The target is a MADF domain-containing protein from Coccinellidae.

Target sequence: MELNGKQVLVLIDLYQERRLLWDSSDSQHKLKNQRHDSLTEIAVSFEVDKNEIERKWKNFTSHFWREKKKEAETKRTWSGADEPYVSKWFAYQPINFLGDKNKPSKTQDSTKRK

Starting binder sequence: HNEEEEEEREEYIRELIDLIAFYTLMLKELKELIDILLSAGEYQEAAEIQQMYNSQKSYVDELKEELAAQ

Co-folded model of the target and the binder:
Amino acid sequence: MELNGKQVLVLIDLYQERRLLWDSSDSQHKLKNQRHDSLTEIAVSFEVDKNEIERKWKNFTSHFWREKKKEAETKRTWSGADEPYVSKWFAYQPINFLGDKNKPSKTQDSTKRK
Amino acid sequence: HNEEEEEEREEYIRELIDLIAFYTLMLKELKELIDILLSAGEYQEAAEIQQMYNSQKSYVDELKEELAAQ
Repeated sequence: MELNGKQVLVLIDLYQERRLLWDSSDSQHKLKNQRHDSLTEIAVSFEVDKNEIERKWKNFTSHFWREKKKEAETKRTWSGADEPYVSKWFAYQPINFLGDKNKPSKTQDSTKRK
Repeated sequence: HNEEEEEEREEYIRELIDLIAFYTLMLKELKELIDILLSAGEYQEAAEIQQMYNSQKSYVDELKEELAAQ
């Protein structure tokens, strides 16, 4: 099953709406019936098996963290030019909520502490 | 039916193994990211990633306990 770019972004949005699927600190994250129901809702929208949806998500999650490391690595490395790594993956910004659990709320200046 | 229950149990065991493997790799990625962020002076972000690491570690430990109970 191949998803085009639009479908990838829709999948990311559907996951973002369902915090229990991606936030291990969510009280419902370990409730397998709740996870199953949430994955089934997404799978129905794509008319595919929920295991395939979860497999796609695992791949996106791995890709995100790898890109995040590349970005962070440039903050540490000095090589004569201080240029940040900018991800070329079109879904990097849409999926960035994985790196900031408070992102789904409409951010105001007061949410940035430290 | 014993056969149907055994098939469901075997599928559940495979799901646990897959989740444990995936999240264990993710913990490694998060730990490396924390180290990079600390050496870059990004202490707030490192602390946020540390919280994610701790939550994921707790979940992986629960999955391992569940797997061992099978």

All structures and effects described here are computed predictions, and none has been measured experimentally.

## Candidate 1: A40P

Binder A40, in the loop between the helices, rests against target K75 and R76. The A40P variant is predicted to bind more tightly than the starting design and becomes the running best. Proline keeps the same partners, so the gain may come from stiffening the loop.

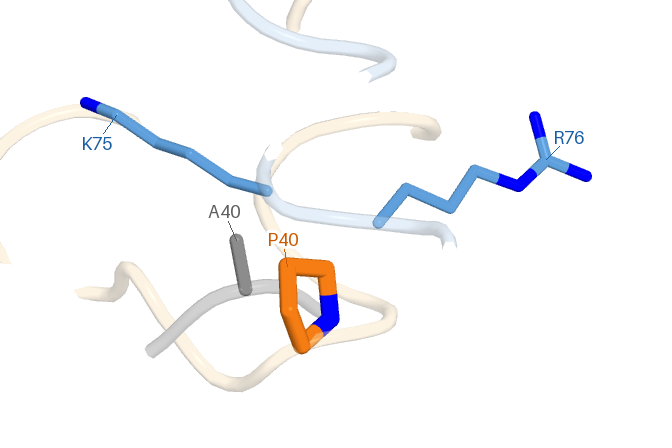
A40P beside target K75 and R76, with the old side chain gray, the new one orange and target residues blue. Each close-up shows one of several predicted models, with close polar atoms joined by dashes; the text follows the consensus of the predictions, so the two can differ.

## Candidate 2: E15D

Binder E15, in helix 1, has no consistent target contact. Predicted affinity declines with E15D, which is dropped. Aspartate finds no partner either, so contacts do not explain the loss; its weaker preference for helices might.

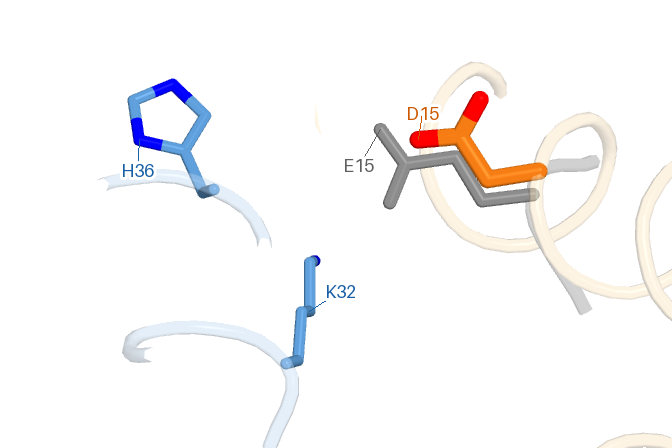
E15D with target K32 and H36.

## Candidate 3: Y59E

Binder Y59, in helix 2, lies against target H29 and K30. With Y59E introduced, modelled affinity holds steady, and tyrosine stays. Glutamate touches and hydrogen-bonds to target H29. That bond may offset the loss of the K30 contact and of the links from binder Y12 to target K32 and binder Q56 to target S24.

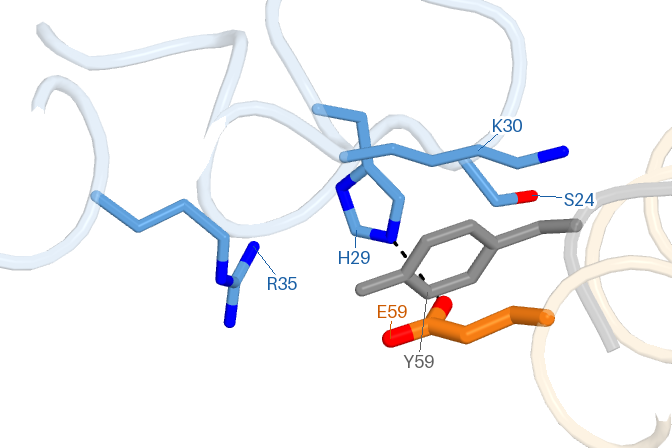
Y59E with target S24, H29, K30 and R35.

## Candidate 4: L33I

Binder L33, in helix 1, nestles against target W65, K68 and K69. The L33I variant is expected to bind more tightly and becomes the running best. Isoleucine keeps these neighbors, while binder S55 gains a hydrogen bond to target S24. Branching nearer the backbone may better fit the surface formed by the tryptophan ring and lysine carbon chains.

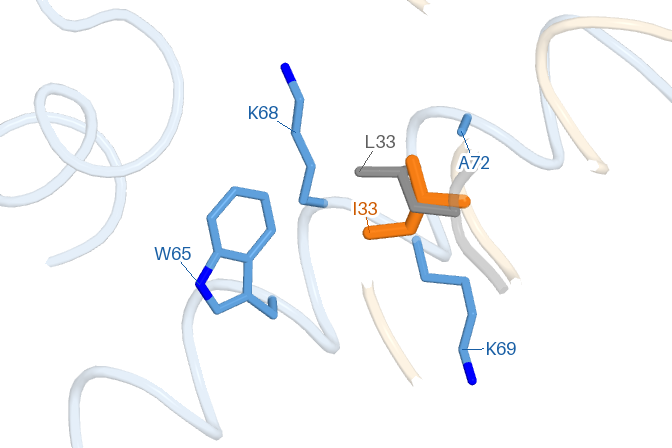
L33I with target W65, K68, K69 and A72.

## Candidate 5: F22E

Binder F22, in helix 1, leans on target K58 and T61. Predicted affinity drops sharply with F22E, which is discarded. The complex cannot be modelled reliably, so new contacts are unknown. Despite the nearby lysine, this site probably favors a broad nonpolar surface over a negative charge.

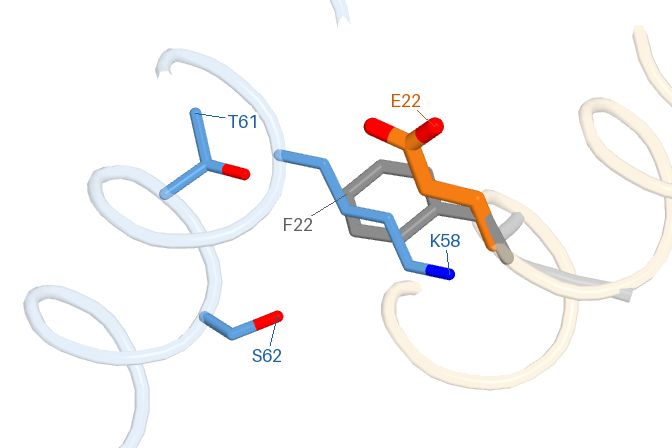
F22E with target K58, T61 and S62.

## Candidate 6: E48H

Binder E48, in helix 2, makes no lasting target contact in the running best. With E48H introduced, computed affinity is essentially unchanged, and glutamate stays. Histidine only grazes target D100, suggesting that this position is too peripheral to contribute much.

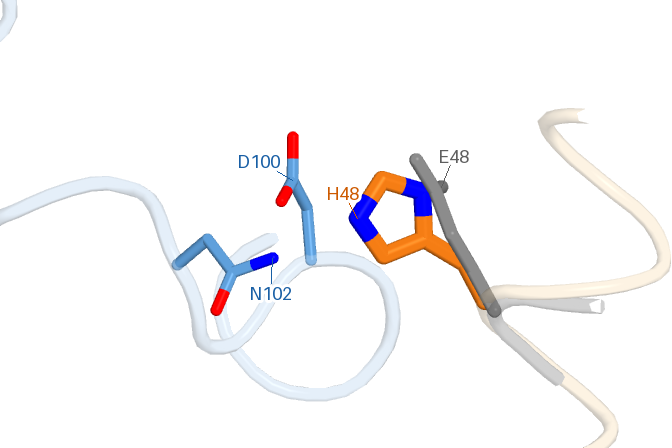
E48H with target D100 and N102.

## Candidate 7: M26F

Binder M26, in helix 1, sits against target W65. The M26F variant is predicted to bind far less tightly than the running best and is dropped. No trustworthy binding arrangement emerges. A rigid, bulky ring may not fit where flexible methionine does.

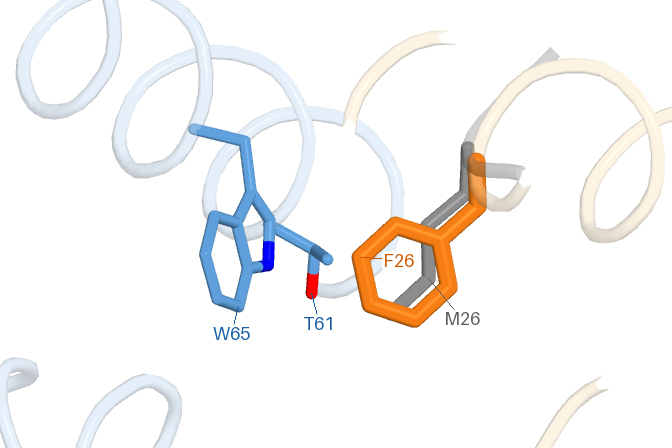
M26F with target T61 and W65.

## Candidate 8: L19E

Binder L19, in helix 1, just brushes target E54 and K58. Predicted affinity for L19E matches the running best, which is retained. Glutamate forms a salt bridge with target K58 but approaches the like-charged E54, and the effects may cancel. Binder M26 also shifts its contact from target W65 to S62.

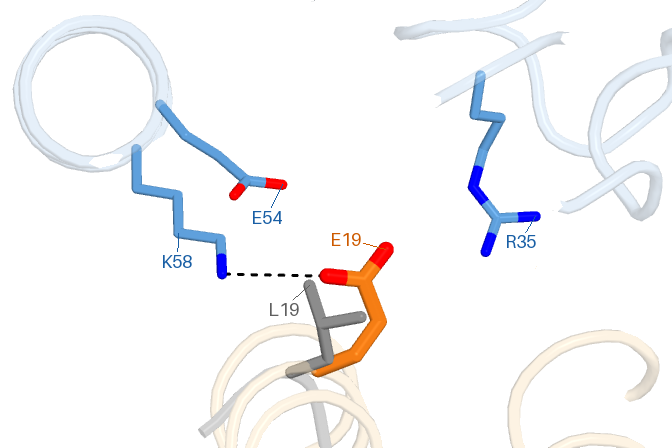
L19E with target R35, E54 and K58.

## Candidate 9: M52I

Binder M52, in helix 2, contacts target W65, G99 and K101. With M52I introduced, modelled affinity rises, and the substitution joins A40P and L33I in the running best. Isoleucine keeps the same partners, although binder E29 loses its salt bridge to target K69. The less flexible side chain may fill this space while giving up less motion on binding.

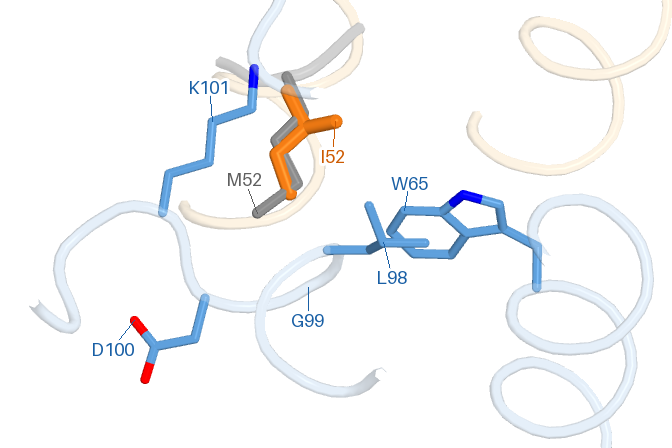
M52I with target W65, L98, G99, D100 and K101.

## Candidate 10: P40N

Binder P40 meets target K75 and R76 from the loop. The P40N variant is expected to bind less tightly, so proline stays. Asparagine touches target R76 and hydrogen-bonds to the backbone of target A72 and R76. However, neither it nor binder E42 holds the contact with target K75, and binder I36 loses target R76. The new bonds apparently do not repay the lost packing and loop rigidity.

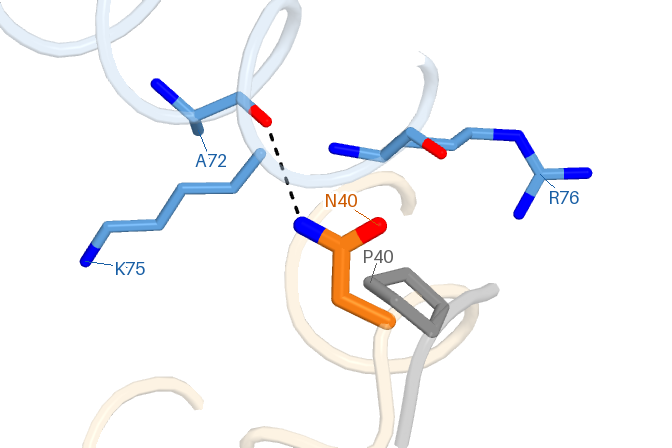
P40N with target A72, K75 and R76.

## Candidate 11: I52K

Binder I52 fits against target W65, G99 and K101. Predicted affinity declines with I52K, which is not kept. Lysine touches target W65, L98 and G99 and hydrogen-bonds to the L98 backbone, but loses K101. Binder E29 regains its bridge to target K69, while binder E15 nears the like-charged target E54. Confining a charge in a site suited to nonpolar packing is a likely cost.

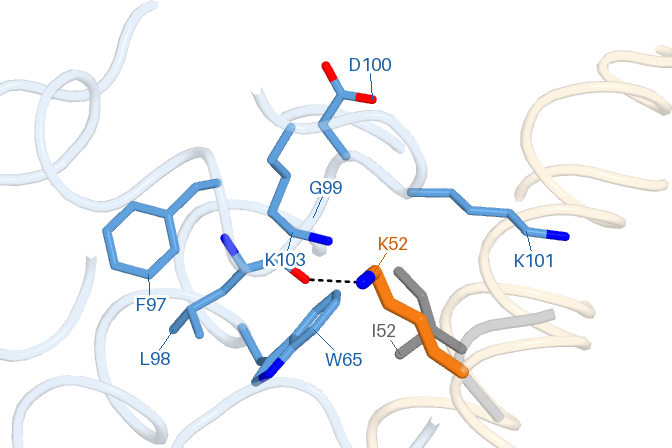
I52K with target W65, F97, L98, G99, D100, K101 and K103.

## Candidate 12: E29M

Binder E29, in helix 1, only skims target W65 and R66 in the running best. With E29M introduced, computed affinity falls steeply, and the substitution is discarded. The model cannot place this binder with confidence. Such light contacts do not explain so large a loss, but the negative charge may matter near target R66 and K69.

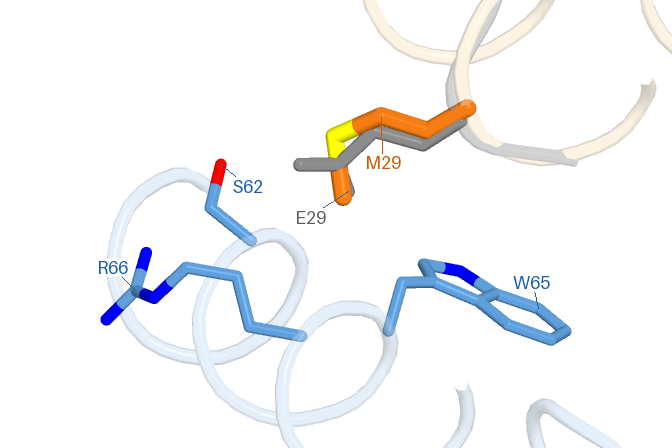
E29M laid onto the earlier design's pose, with target S62, W65 and R66.

## Candidate 13: E29D

Binder E29, marginally in contact with target W65 and R66, now becomes aspartate. The E29D variant is predicted to bind about as tightly as the running best, so glutamate stays. Aspartate forms a salt bridge with target K69. Together with E29M, this suggests that charge matters more here than length.

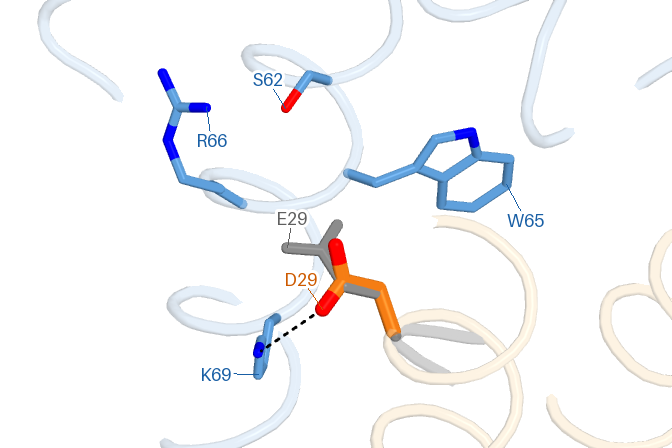
E29D with target S62, W65, R66 and K69.

## Candidate 14: I52Q

Glutamine replaces binder I52, the neighbor of target W65, G99 and K101. Predicted affinity declines with I52Q, and isoleucine is retained. Glutamine touches target W65 and hydrogen-bonds to the target L98 backbone, but loses G99 and K101. Binder M26 moves from target W65 to S62, and binder E15 gains a hydrogen bond to target H36. As with lysine, the backbone bond seems a poor trade for nonpolar packing, even without a charge.

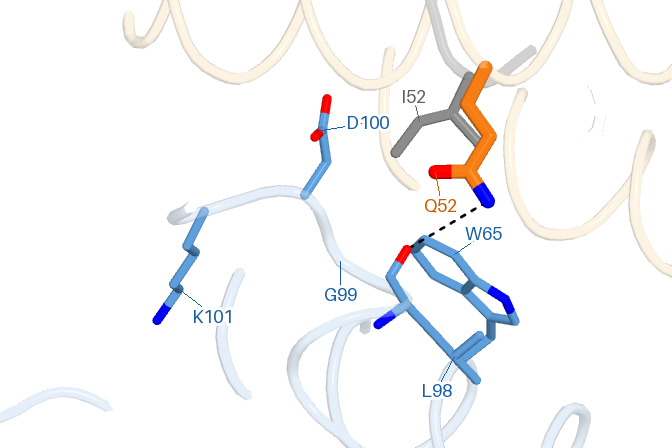
I52Q with target W65, L98, G99, D100 and K101.

## Candidate 15: S55A

Binder S55, in helix 2, touches target S24 and S25 and hydrogen-bonds to target S24 and K101. With S55A introduced, modelled affinity holds steady, and serine stays. Alanine still touches both serines but cannot make the side-chain hydrogen bonds. Other contacts shift: binder Q56 loses its backbone bond to target S24, and binder E29 regains target K69. The serine's bonds appear dispensable, perhaps because water competes for them.

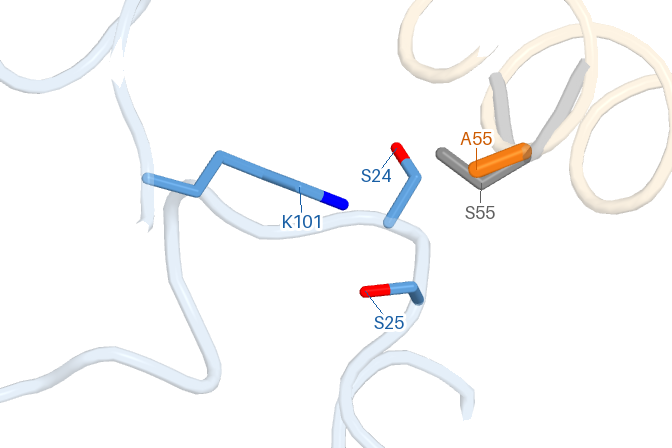
S55A with target S24, S25 and K101.

## Candidate 16: L19E

L19E is tried on a running best that now includes M52I, where binder L19 lightly touches target K58. The variant is expected to bind about as tightly and is not kept. Glutamate bridges to target R35 and K58 but again sits near target E54, whose repulsion may cancel the benefit. Binder M26 again trades target W65 for S62, and binder E29 regains target K69.

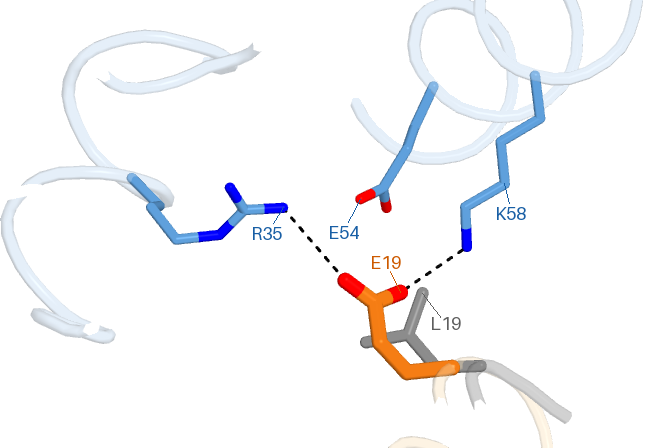
L19E with target R35, E54 and K58.

## Final design

The best design overall is L33I/A40P/M52I, predicted to bind far more tightly than the start, with a confidently modelled interface.

Final binder sequence: HNEEEEEEREEYIRELIDLIAFYTLMLKELKEIIDILLSPGEYQEAAEIQQIYNSQKSYVDELKEELAAQ

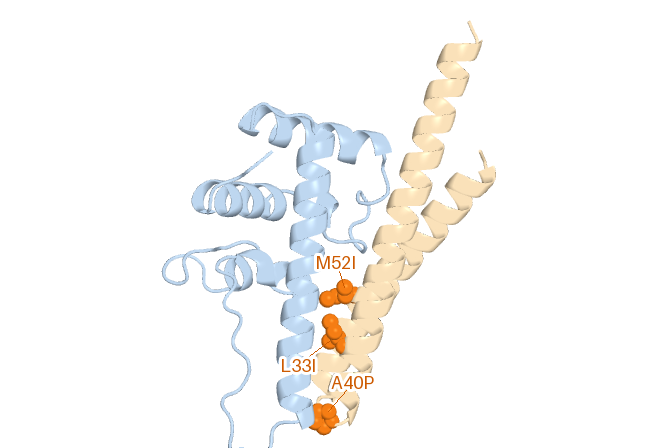
The whole final complex, with the target pale blue, the binder pale orange and side chains that differ from the start as orange spheres.

## What the predictions favor

The modelled interface centers on target W65, surrounded by binder M26, L30, I33, I49 and I52. The predictions favor aliphatic side chains here, with isoleucine at binder positions 33 and 52 and methionine over phenylalanine at 26. They also favor keeping binder F22 against target K58 and T61, and proline at binder position 40 against target K75 and R76.

The neighboring target lysines suit acidic partners. Binder position 29 accepts glutamate or aspartate, while binder E32 and E45, neither of them varied, bridge to target K69 and to K68 and K75, respectively. Binder positions 19, 48, 55 and 59 tolerate the substitutions tried.

The predictions argue against glutamate at binder position 22, a ring at 26, removing the charge at 29, and shortening binder E15 to aspartate. They also disfavor trading close packing for hydrogen bonds at binder positions 40 and 52.